An antibody Fv against a DUF2750 domain-containing protein

Our target was a DUF2750 domain-containing protein from Alteromonadaceae, or possibly one domain of it: MTQTFSDLIAMDAEQRAEYTFTALLSQGQLWGLTQKAVWAMLSAEGDACTPLFPDQQTAQHWSDVHFPGAKARAISLDELQNTLFSQWQPDEVMLMLFPVVREEDAIVVKIDEMQQAIAEEQAR

We began with this antibody Fv: VH: QVQLVQSGAEVKKPGSSVKVSCKASGGTFRYLVFSWVRQAPGQGLEWMGRIKISSGRTNYAQKFQGRVTITADESTSTAYMELSSLRSEDTAVYYCASSDEEDKYTDNYFGIWGQGTMVTVSS VL: DIQMTQSPSSLSASVGDRVTITCRASQGFDWPGAWYQQKPGKAPKLLIYDYDNLYTGVPSRFSGSGSGTDFTFTISSLQPEDIATYYCQQKHNAVYTFGGGTKVEIK

Here is the predicted structure of the unmutated complex.
Amino acid sequence: MTQTFSDLIAMDAEQRAEYTFTALLSQGQLWGLTQKAVWAMLSAEGDACTPLFPDQQTAQHWSDVHFPGAKARAISLDELQNTLFSQWQPDEVMLMLFPVVREEDAIVVKIDEMQQAIAEEQAR
Amino acid sequence: QVQLVQSGAEVKKPGSSVKVSCKASGGTFRYLVFSWVRQAPGQGLEWMGRIKISSGRTNYAQKFQGRVTITADESTSTAYMELSSLRSEDTAVYYCASSDEEDKYTDNYFGIWGQGTMVTVSS
Amino acid sequence: DIQMTQSPSSLSASVGDRVTITCRASQGFDWPGAWYQQKPGKAPKLLIYDYDNLYTGVPSRFSGSGSGTDFTFTISSLQPEDIATYYCQQKHNAVYTFGGGTKVEIK
Repeated sequence: MTQTFSDLIAMDAEQRAEYTFTALLSQGQLWGLTQKAVWAMLSAEGDACTPLFPDQQTAQHWSDVHFPGAKARAISLDELQNTLFSQWQPDEVMLMLFPVVREEDAIVVKIDEMQQAIAEEQAR
Repeated sequence: QVQLVQSGAEVKKPGSSVKVSCKASGGTFRYLVFSWVRQAPGQGLEWMGRIKISSGRTNYAQKFQGRVTITADESTSTAYMELSSLRSEDTAVYYCASSDEEDKYTDNYFGIWGQGTMVTVSS
Repeated sequence: DIQMTQSPSSLSASVGDRVTITCRASQGFDWPGAWYQQKPGKAPKLLIYDYDNLYTGVPSRFSGSGSGTDFTFTISSLQPEDIATYYCQQKHNAVYTFGGGTKVEIK
């Protein structure tokens, strides 16, 4: 681990989003939350949002406060791109990147935006 | 609390179309996801399709694809369902239903229901 | 589209009995399930959301459980006013599916 848990959760929202995207591409995975074998979803202004995290510890720490009973689940880059985005797109699920307990702010992106960002990095 | 009031009963001939309205009040219309659910006499509930107001995106049950059109008018806070090429088996009560707007309630289920609109397709 | 298998299709029980209804969806990674009550001539009412949460105003004798594609609905002590048809429901890819319904009657 290049940074400690305390270092990660102390980042601001923009830094956390960038860190999570970088972790996805460098480690080939990120972490979501599941409860009762379904993906955890929140509602914000009529939009379903699912939180995504760079590692298990950050996911579980947030979940224990904001989504008790959910469990962190690893998602490979392949599963994200080739399975989950297509499952979530019809509902227009938004991606909440690395929320933390200490503050409400987190970067929220559309699946289209995330797909485009991944494709651009893969083409380099 | 969101309330949904539907248009009145209709009698239609086979081959025609029907358009049912569903007016929402008591909430923020753009945050709602509206579904249309029908129930033929003595039968179960059958989901027909939905519209997400904020995006205008629609999704339809495969059975109704090509015959149903769901629209909304934000200026009147009203959702519409139009079913074309009516047959006698389309005789049913048609409900509009929506998500509740509170953050703890997602669009996975229908917390708010209209009173239903009877559509009879005969002769 | 998802297929929902709800069982039983009907049941008859005495006041005070425990009643259990089950649903199974045809696919995994579905959204959390829900349960509705419908009395004749009335619109359905949401009772249980997200498998096991009571919707506002719903009596505590109603409960749910489950995960993934398998979930159950229980009335701990059947009351005369619970005569109704009960439906399960789940969403997958912005498509909603109801179970076939369970008609509950008093013996």

The site was rich in acidic residues, including Glu45, Asp47, Asp91 and Glu92, with nonpolar Val38, Met41 and Pro90 also in contact. Binder residues are marked HC or LC, for heavy or light chain, and numbered sequentially along each; unmarked residues belong to the target. Every structure and every effect on binding was computed, and none was measured.

We looked first at LC P32Y, in CDR-L1, where the proline lay against Val38. The variant ranked worse than the starting design and could not be placed reliably on the target. Perhaps the aromatic ring was too large, or the loop needed proline's rigidity.

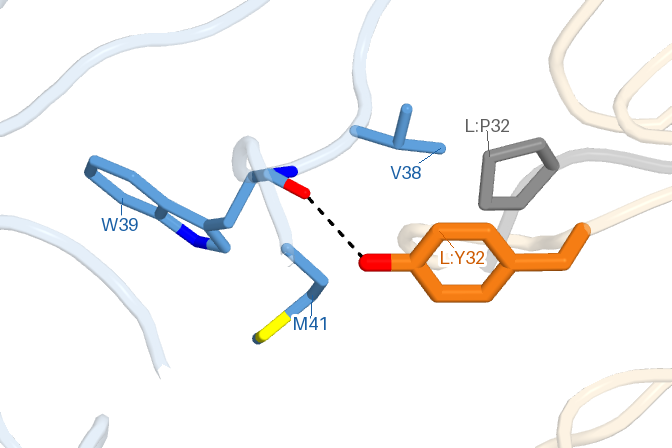
LC P32Y near Val38, Trp39 and Met41, with the old side chain gray, the new one orange and target residues blue. In every panel, a dashed line is a polar contact in that particular model; the text follows the consensus of the predictions, so the two can differ.

Next came HC R57L/D103L. In CDR-H2, HC Arg57 formed a salt bridge with Glu92 and a hydrogen bond to the Gln89 backbone, while HC Asp103 in CDR-H3 only grazed Ser43. Predicted binding was essentially unchanged, and we kept the starting design. HC Leu57 rested on Glu92 without the polar bonds, HC Leu103 still grazed Ser43, and LC Ala94 lost its packing against Asp91. The arginine's bonds seemed dispensable, unless the second mutation masked their loss.

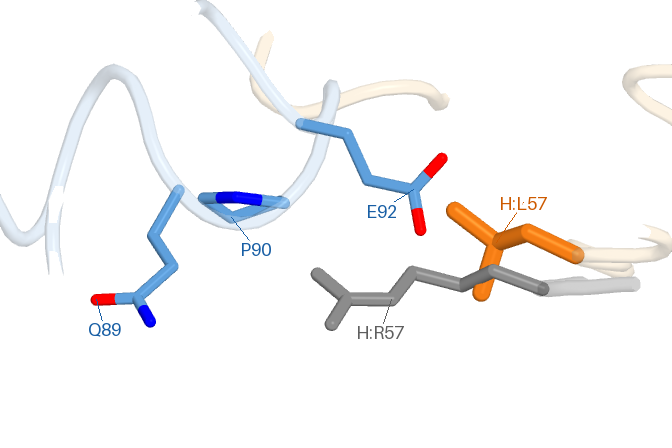
HC R57L with Gln89, Pro90 and Glu92.

HC Y31G was paired with LC A94E. The CDR-H1 tyrosine leaned on Glu45, and the CDR-L3 alanine sat against Pro90 and Asp91, its backbone hydrogen bonding to the latter. Together the mutations were expected to reduce affinity, and no dependable pose emerged. A glutamate beside Asp91 might be repelled or crowded, but glycine also removed a contact, so neither could be blamed alone.

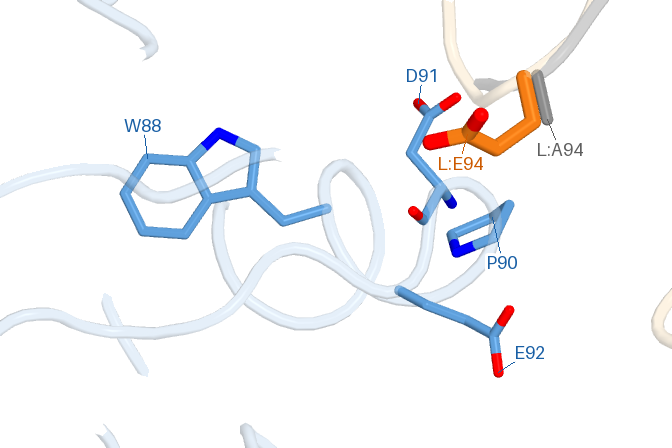
LC A94E laid onto the earlier design's pose, with Trp88, Pro90, Asp91 and Glu92.

HC Y105S removed a CDR-H3 ring that merely brushed Ser43. This variant was predicted to bind more weakly than the starting design, and its placement was uncertain. So faint a contact did not explain the loss.

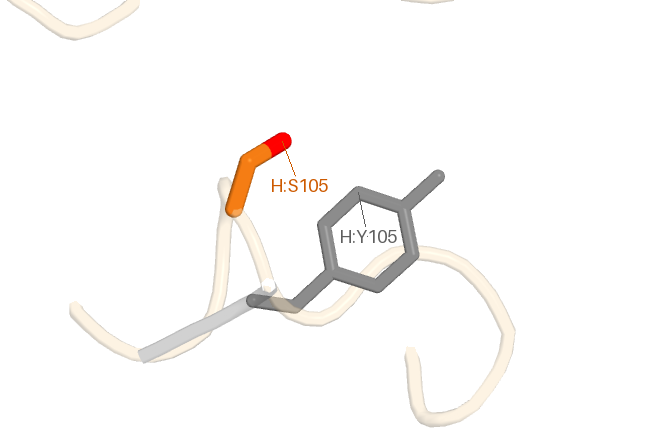
HC Y105S, with no target residue close enough to draw.

In CDR-H2, HC S54K replaced a serine that just reached Asp47. The modelled interface improved, and this became the current lead. The lysine formed a salt bridge with Asp47 and a hydrogen bond to the Glu45 backbone. Its length and positive charge probably let it engage an acidic patch that serine could hardly use.

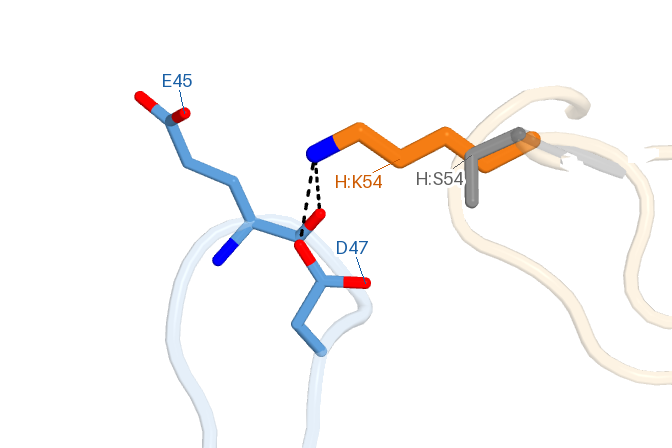
HC S54K with Glu45 and Asp47.

On that background came HC Y31N, where the tyrosine now covered both Glu45 and Gly46. The variant ranked about level with the current lead and was not kept. Asparagine still lay against Glu45, suggesting that an aromatic ring was optional here.

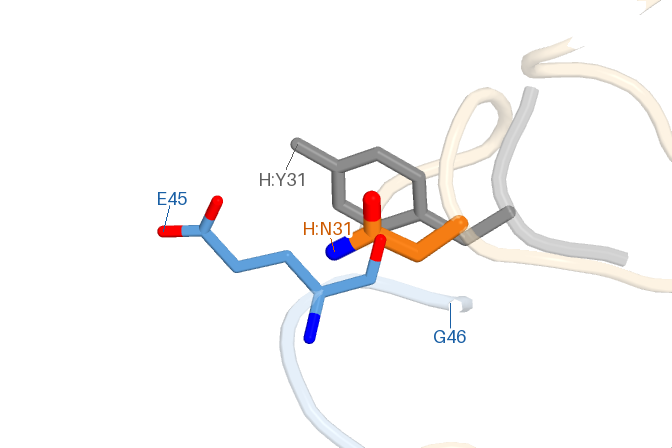
HC Y31N with Glu45 and Gly46.

LC N93I changed a CDR-L3 asparagine in light contact with Ser86, Gln87, Pro90 and Asp91. Predicted affinity hardly moved, so the asparagine stayed. Isoleucine settled against Gln87 and Pro90, but added nonpolar contact apparently earned little at this spot.

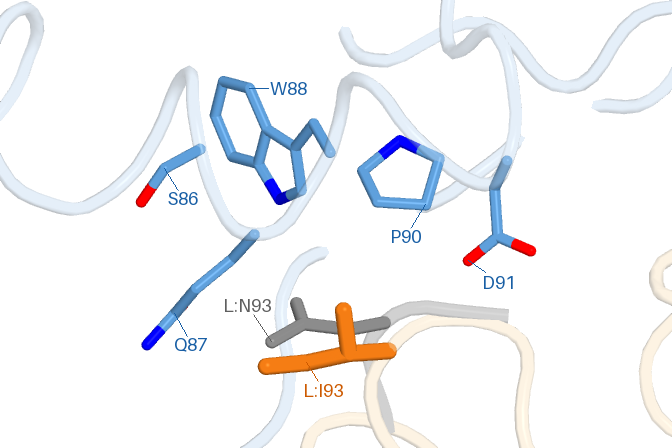
LC N93I with Ser86, Gln87, Trp88, Pro90 and Asp91.

Back in CDR-H2, HC S55L replaced a serine that hydrogen bonded to Glu92. Predicted binding was far weaker, with no trustworthy pose. Leucine could not supply that bond, and likely pushed nonpolar bulk against a carboxylate.

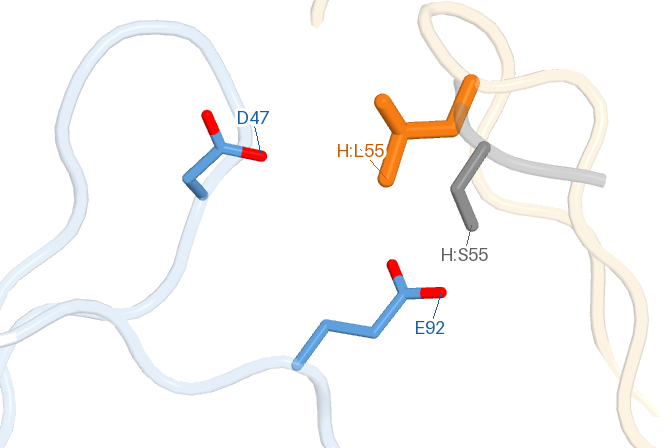
HC S55L with Asp47 and Glu92.

LC A94Y then changed, on its own, the alanine nestled against Pro90 and Asp91. The modelled interface deteriorated sharply, and the Fv could not be positioned with confidence. The likeliest reading was a lack of room, which would also fit the earlier variant carrying glutamate here.

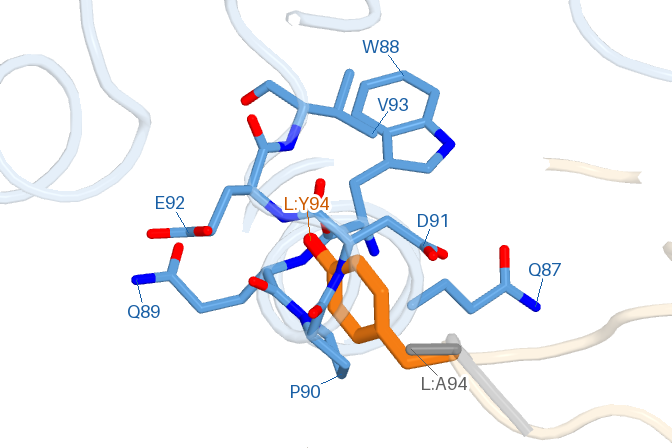
LC A94Y laid onto the earlier design's pose, with the target stretch from Gln87 to Val93.

HC Y105T returned to the tyrosine that skimmed Ser43. It ranked much like the current lead and was set aside. The backbone of HC Thr105 hydrogen bonded to Ser43, and LC Trp31 gained contact with Ala48. Threonine's branched side chain might have supported the loop better than serine, but the two were tried on different backgrounds.

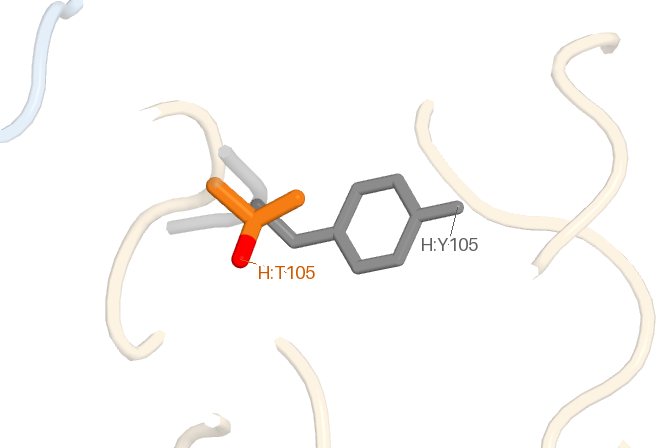
HC Y105T, with no target residue within drawing range.

HC S55F put an aromatic ring in place of the hydroxyl bonded to Glu92. This was expected to reduce affinity greatly, and again no reliable pose was found. Taken with leucine, it suggested a need for a small polar residue, although lost bonding and added bulk could not be separated.

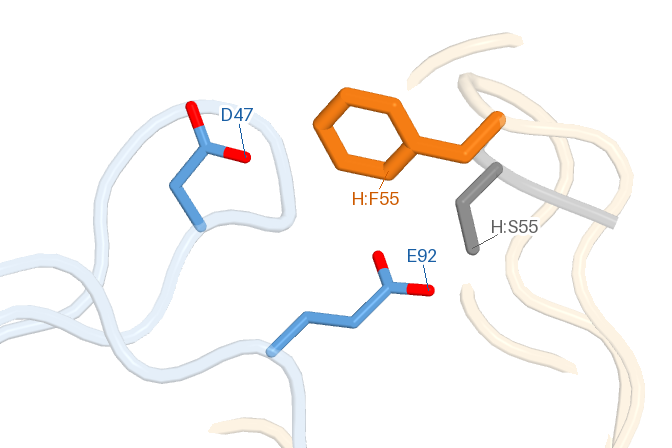
HC S55F with Asp47 and Glu92.

In CDR-L3, LC K91V replaced a lysine that formed a salt bridge with the target's Asp91. The variant ranked far worse, and its binding mode was unresolved. Short, uncharged valine presumably left that carboxylate without an important partner.

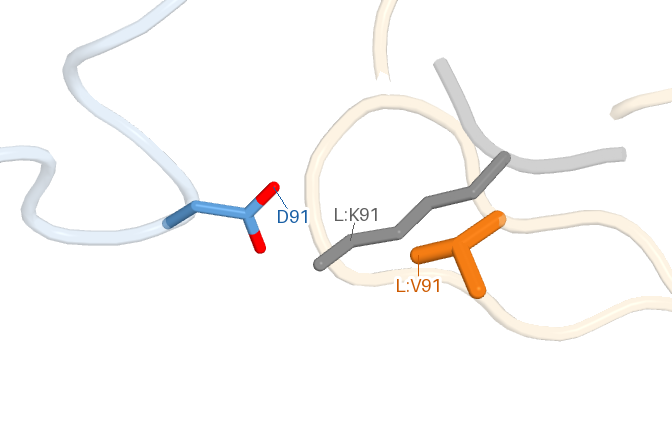
LC K91V with the target's Asp91.

LC F29D changed a CDR-L1 phenylalanine that had started against Trp39 and, in the current lead, lay on Ala37. The variant was predicted to bind more tightly and was carried forward, along with HC S54K. The aspartate only brushed Gln87, while HC Asp103 gained a backbone-to-backbone hydrogen bond with Ser43. Local contacts did not explain the gain; the Fv may have seated itself differently without the ring.

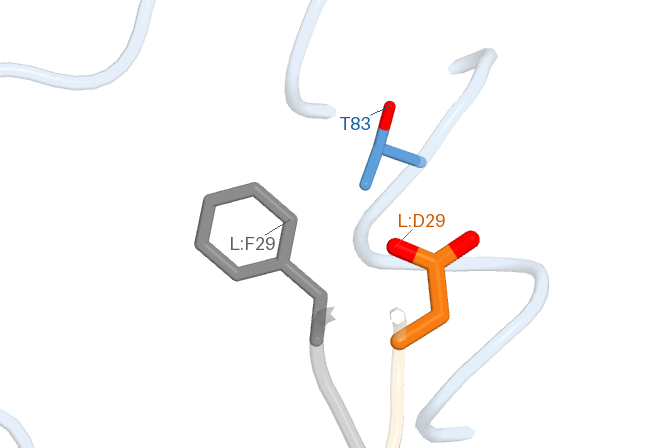
LC F29D near Thr83, with the old binder laid onto the new pose.

HC V33Y/N108F introduced aromatic rings in CDR-H1 and CDR-H3, where neither old residue had lasting contact with the target. Predicted binding was stronger, and both mutations joined the current lead. HC Phe108 packed against Ala48 and Asp91, while HC Tyr33 lightly touched Gly46, Asp47, Ala48 and Asp91. The backbone bond to Ser43 passed from HC Asp103 to HC Lys104, HC Asp107 also hydrogen bonded to Ser43, and HC Tyr105 met Phe67. The rings plausibly filled unused space and repositioned CDR-H3, though their separate shares were unknown.

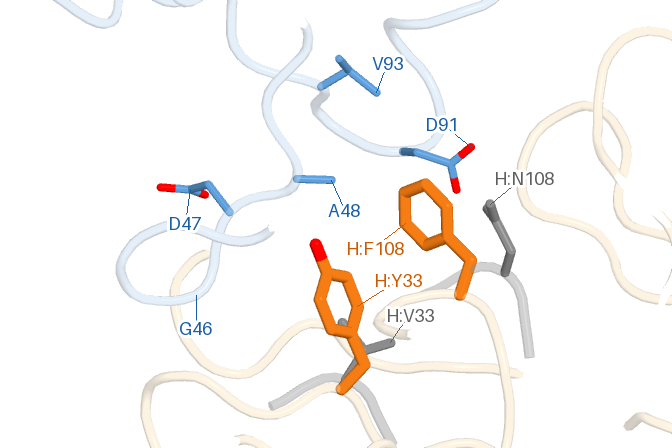
HC V33Y/N108F with Gly46, Asp47, Ala48, Asp91 and Val93, the old binder laid onto the new pose.

At the base of CDR-H3, HC S99N altered a serine with no persistent target contact. The variant ranked better and became the current lead. Asparagine made no steady contact either, but HC Phe108 now reached Val93, hinting at an indirect effect on loop shape.

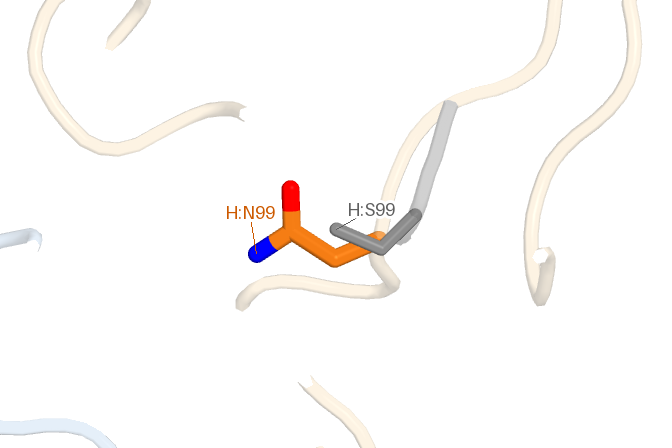
HC S99N, with no target residue near enough to show.

LC D30N removed a charge from CDR-L1, at another position without steady target contact. The modelled interface was about as good as before, and the mutation was dropped. Asparagine likewise stayed clear of the target, and a new hydrogen bond from neighbouring LC Asp29 to Gln87 brought no evident benefit.

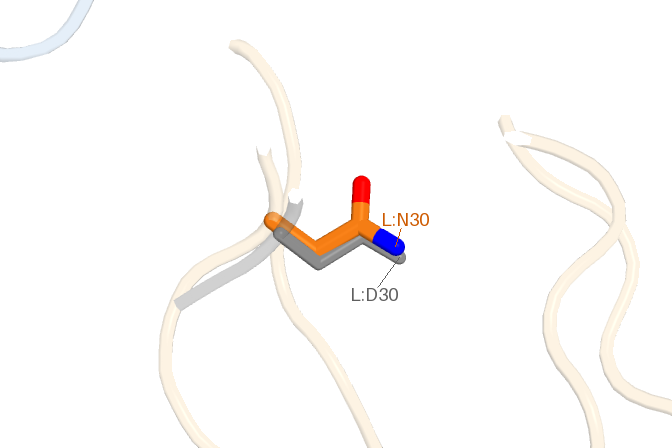
LC D30N, with no target residue close enough to draw.

HC D107V replaced the CDR-H3 aspartate that lay against Ser43 and hydrogen bonded to it. This was expected to enhance affinity, and it was kept. Valine gave up the bond but packed against both Ser43 and Ala48. HC Lys52 gained packing on Asp47 and LC Ala94 on Asp91, while HC Tyr105 left Leu42 and LC Trp31 left Val93. A compact nonpolar group probably suited this strand surface, and it removed a negative charge that had sat near Asp91 in the starting design.

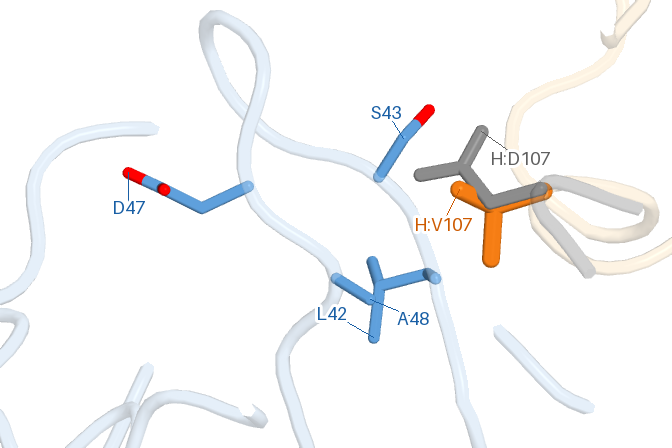
HC D107V with Leu42, Ser43, Asp47 and Ala48.

That variant was the best overall, carrying HC V33Y/S54K/S99N/D107V/N108F and LC F29D. It ranked far better than the starting design, with a confidently predicted interface.

Its sequence was: VH: QVQLVQSGAEVKKPGSSVKVSCKASGGTFRYLYFSWVRQAPGQGLEWMGRIKIKSGRTNYAQKFQGRVTITADESTSTAYMELSSLRSEDTAVYYCASNDEEDKYTVFYFGIWGQGTMVTVSS VL: DIQMTQSPSSLSASVGDRVTITCRASQGDDWPGAWYQQKPGKAPKLLIYDYDNLYTGVPSRFSGSGSGTDFTFTISSLQPEDIATYYCQQKHNAVYTFGGGTKVEIK

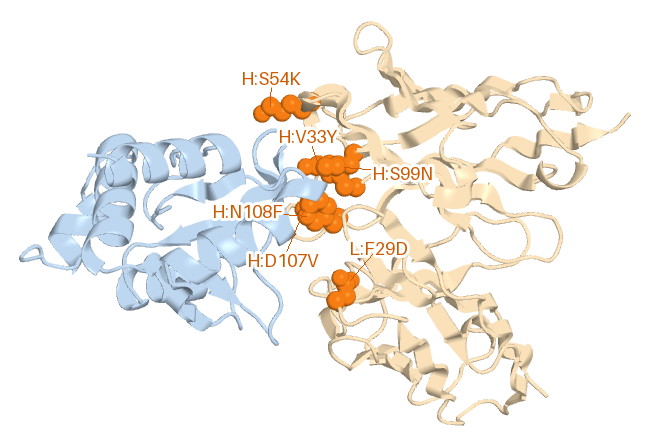
The final complex, with the target pale blue, the binder pale orange and side chains that differ from the start as orange spheres.

So what did this target want? The predictions favored positive side chains facing its acidic residues: HC Lys54 at Asp47 and LC Lys91 at Asp91, accompanied by HC Lys52 and HC Arg50, which were never varied. They favored small residues where space seemed tight, with HC Ser55 bonding to Glu92 and LC Ala94 against Pro90 and Asp91, and they preferred proline to tyrosine at LC 32, beside Val38.

Around Ala48 they favored nonpolar and aromatic side chains: HC Val107, and the jointly introduced HC Tyr33 and Phe108, which ended up bonding to the Ala48 backbone and covering Met41 and Val93, respectively. LC Asp29 and HC Asn99 seemed to help indirectly, while HC 31, LC 30 and LC 93 tolerated the single substitutions tried. The changes to avoid, by these predictions, were serine at HC 105, a negative charge at HC 107 and, above all, bulk at HC 55 or LC 94 and loss of the lysine at LC 91.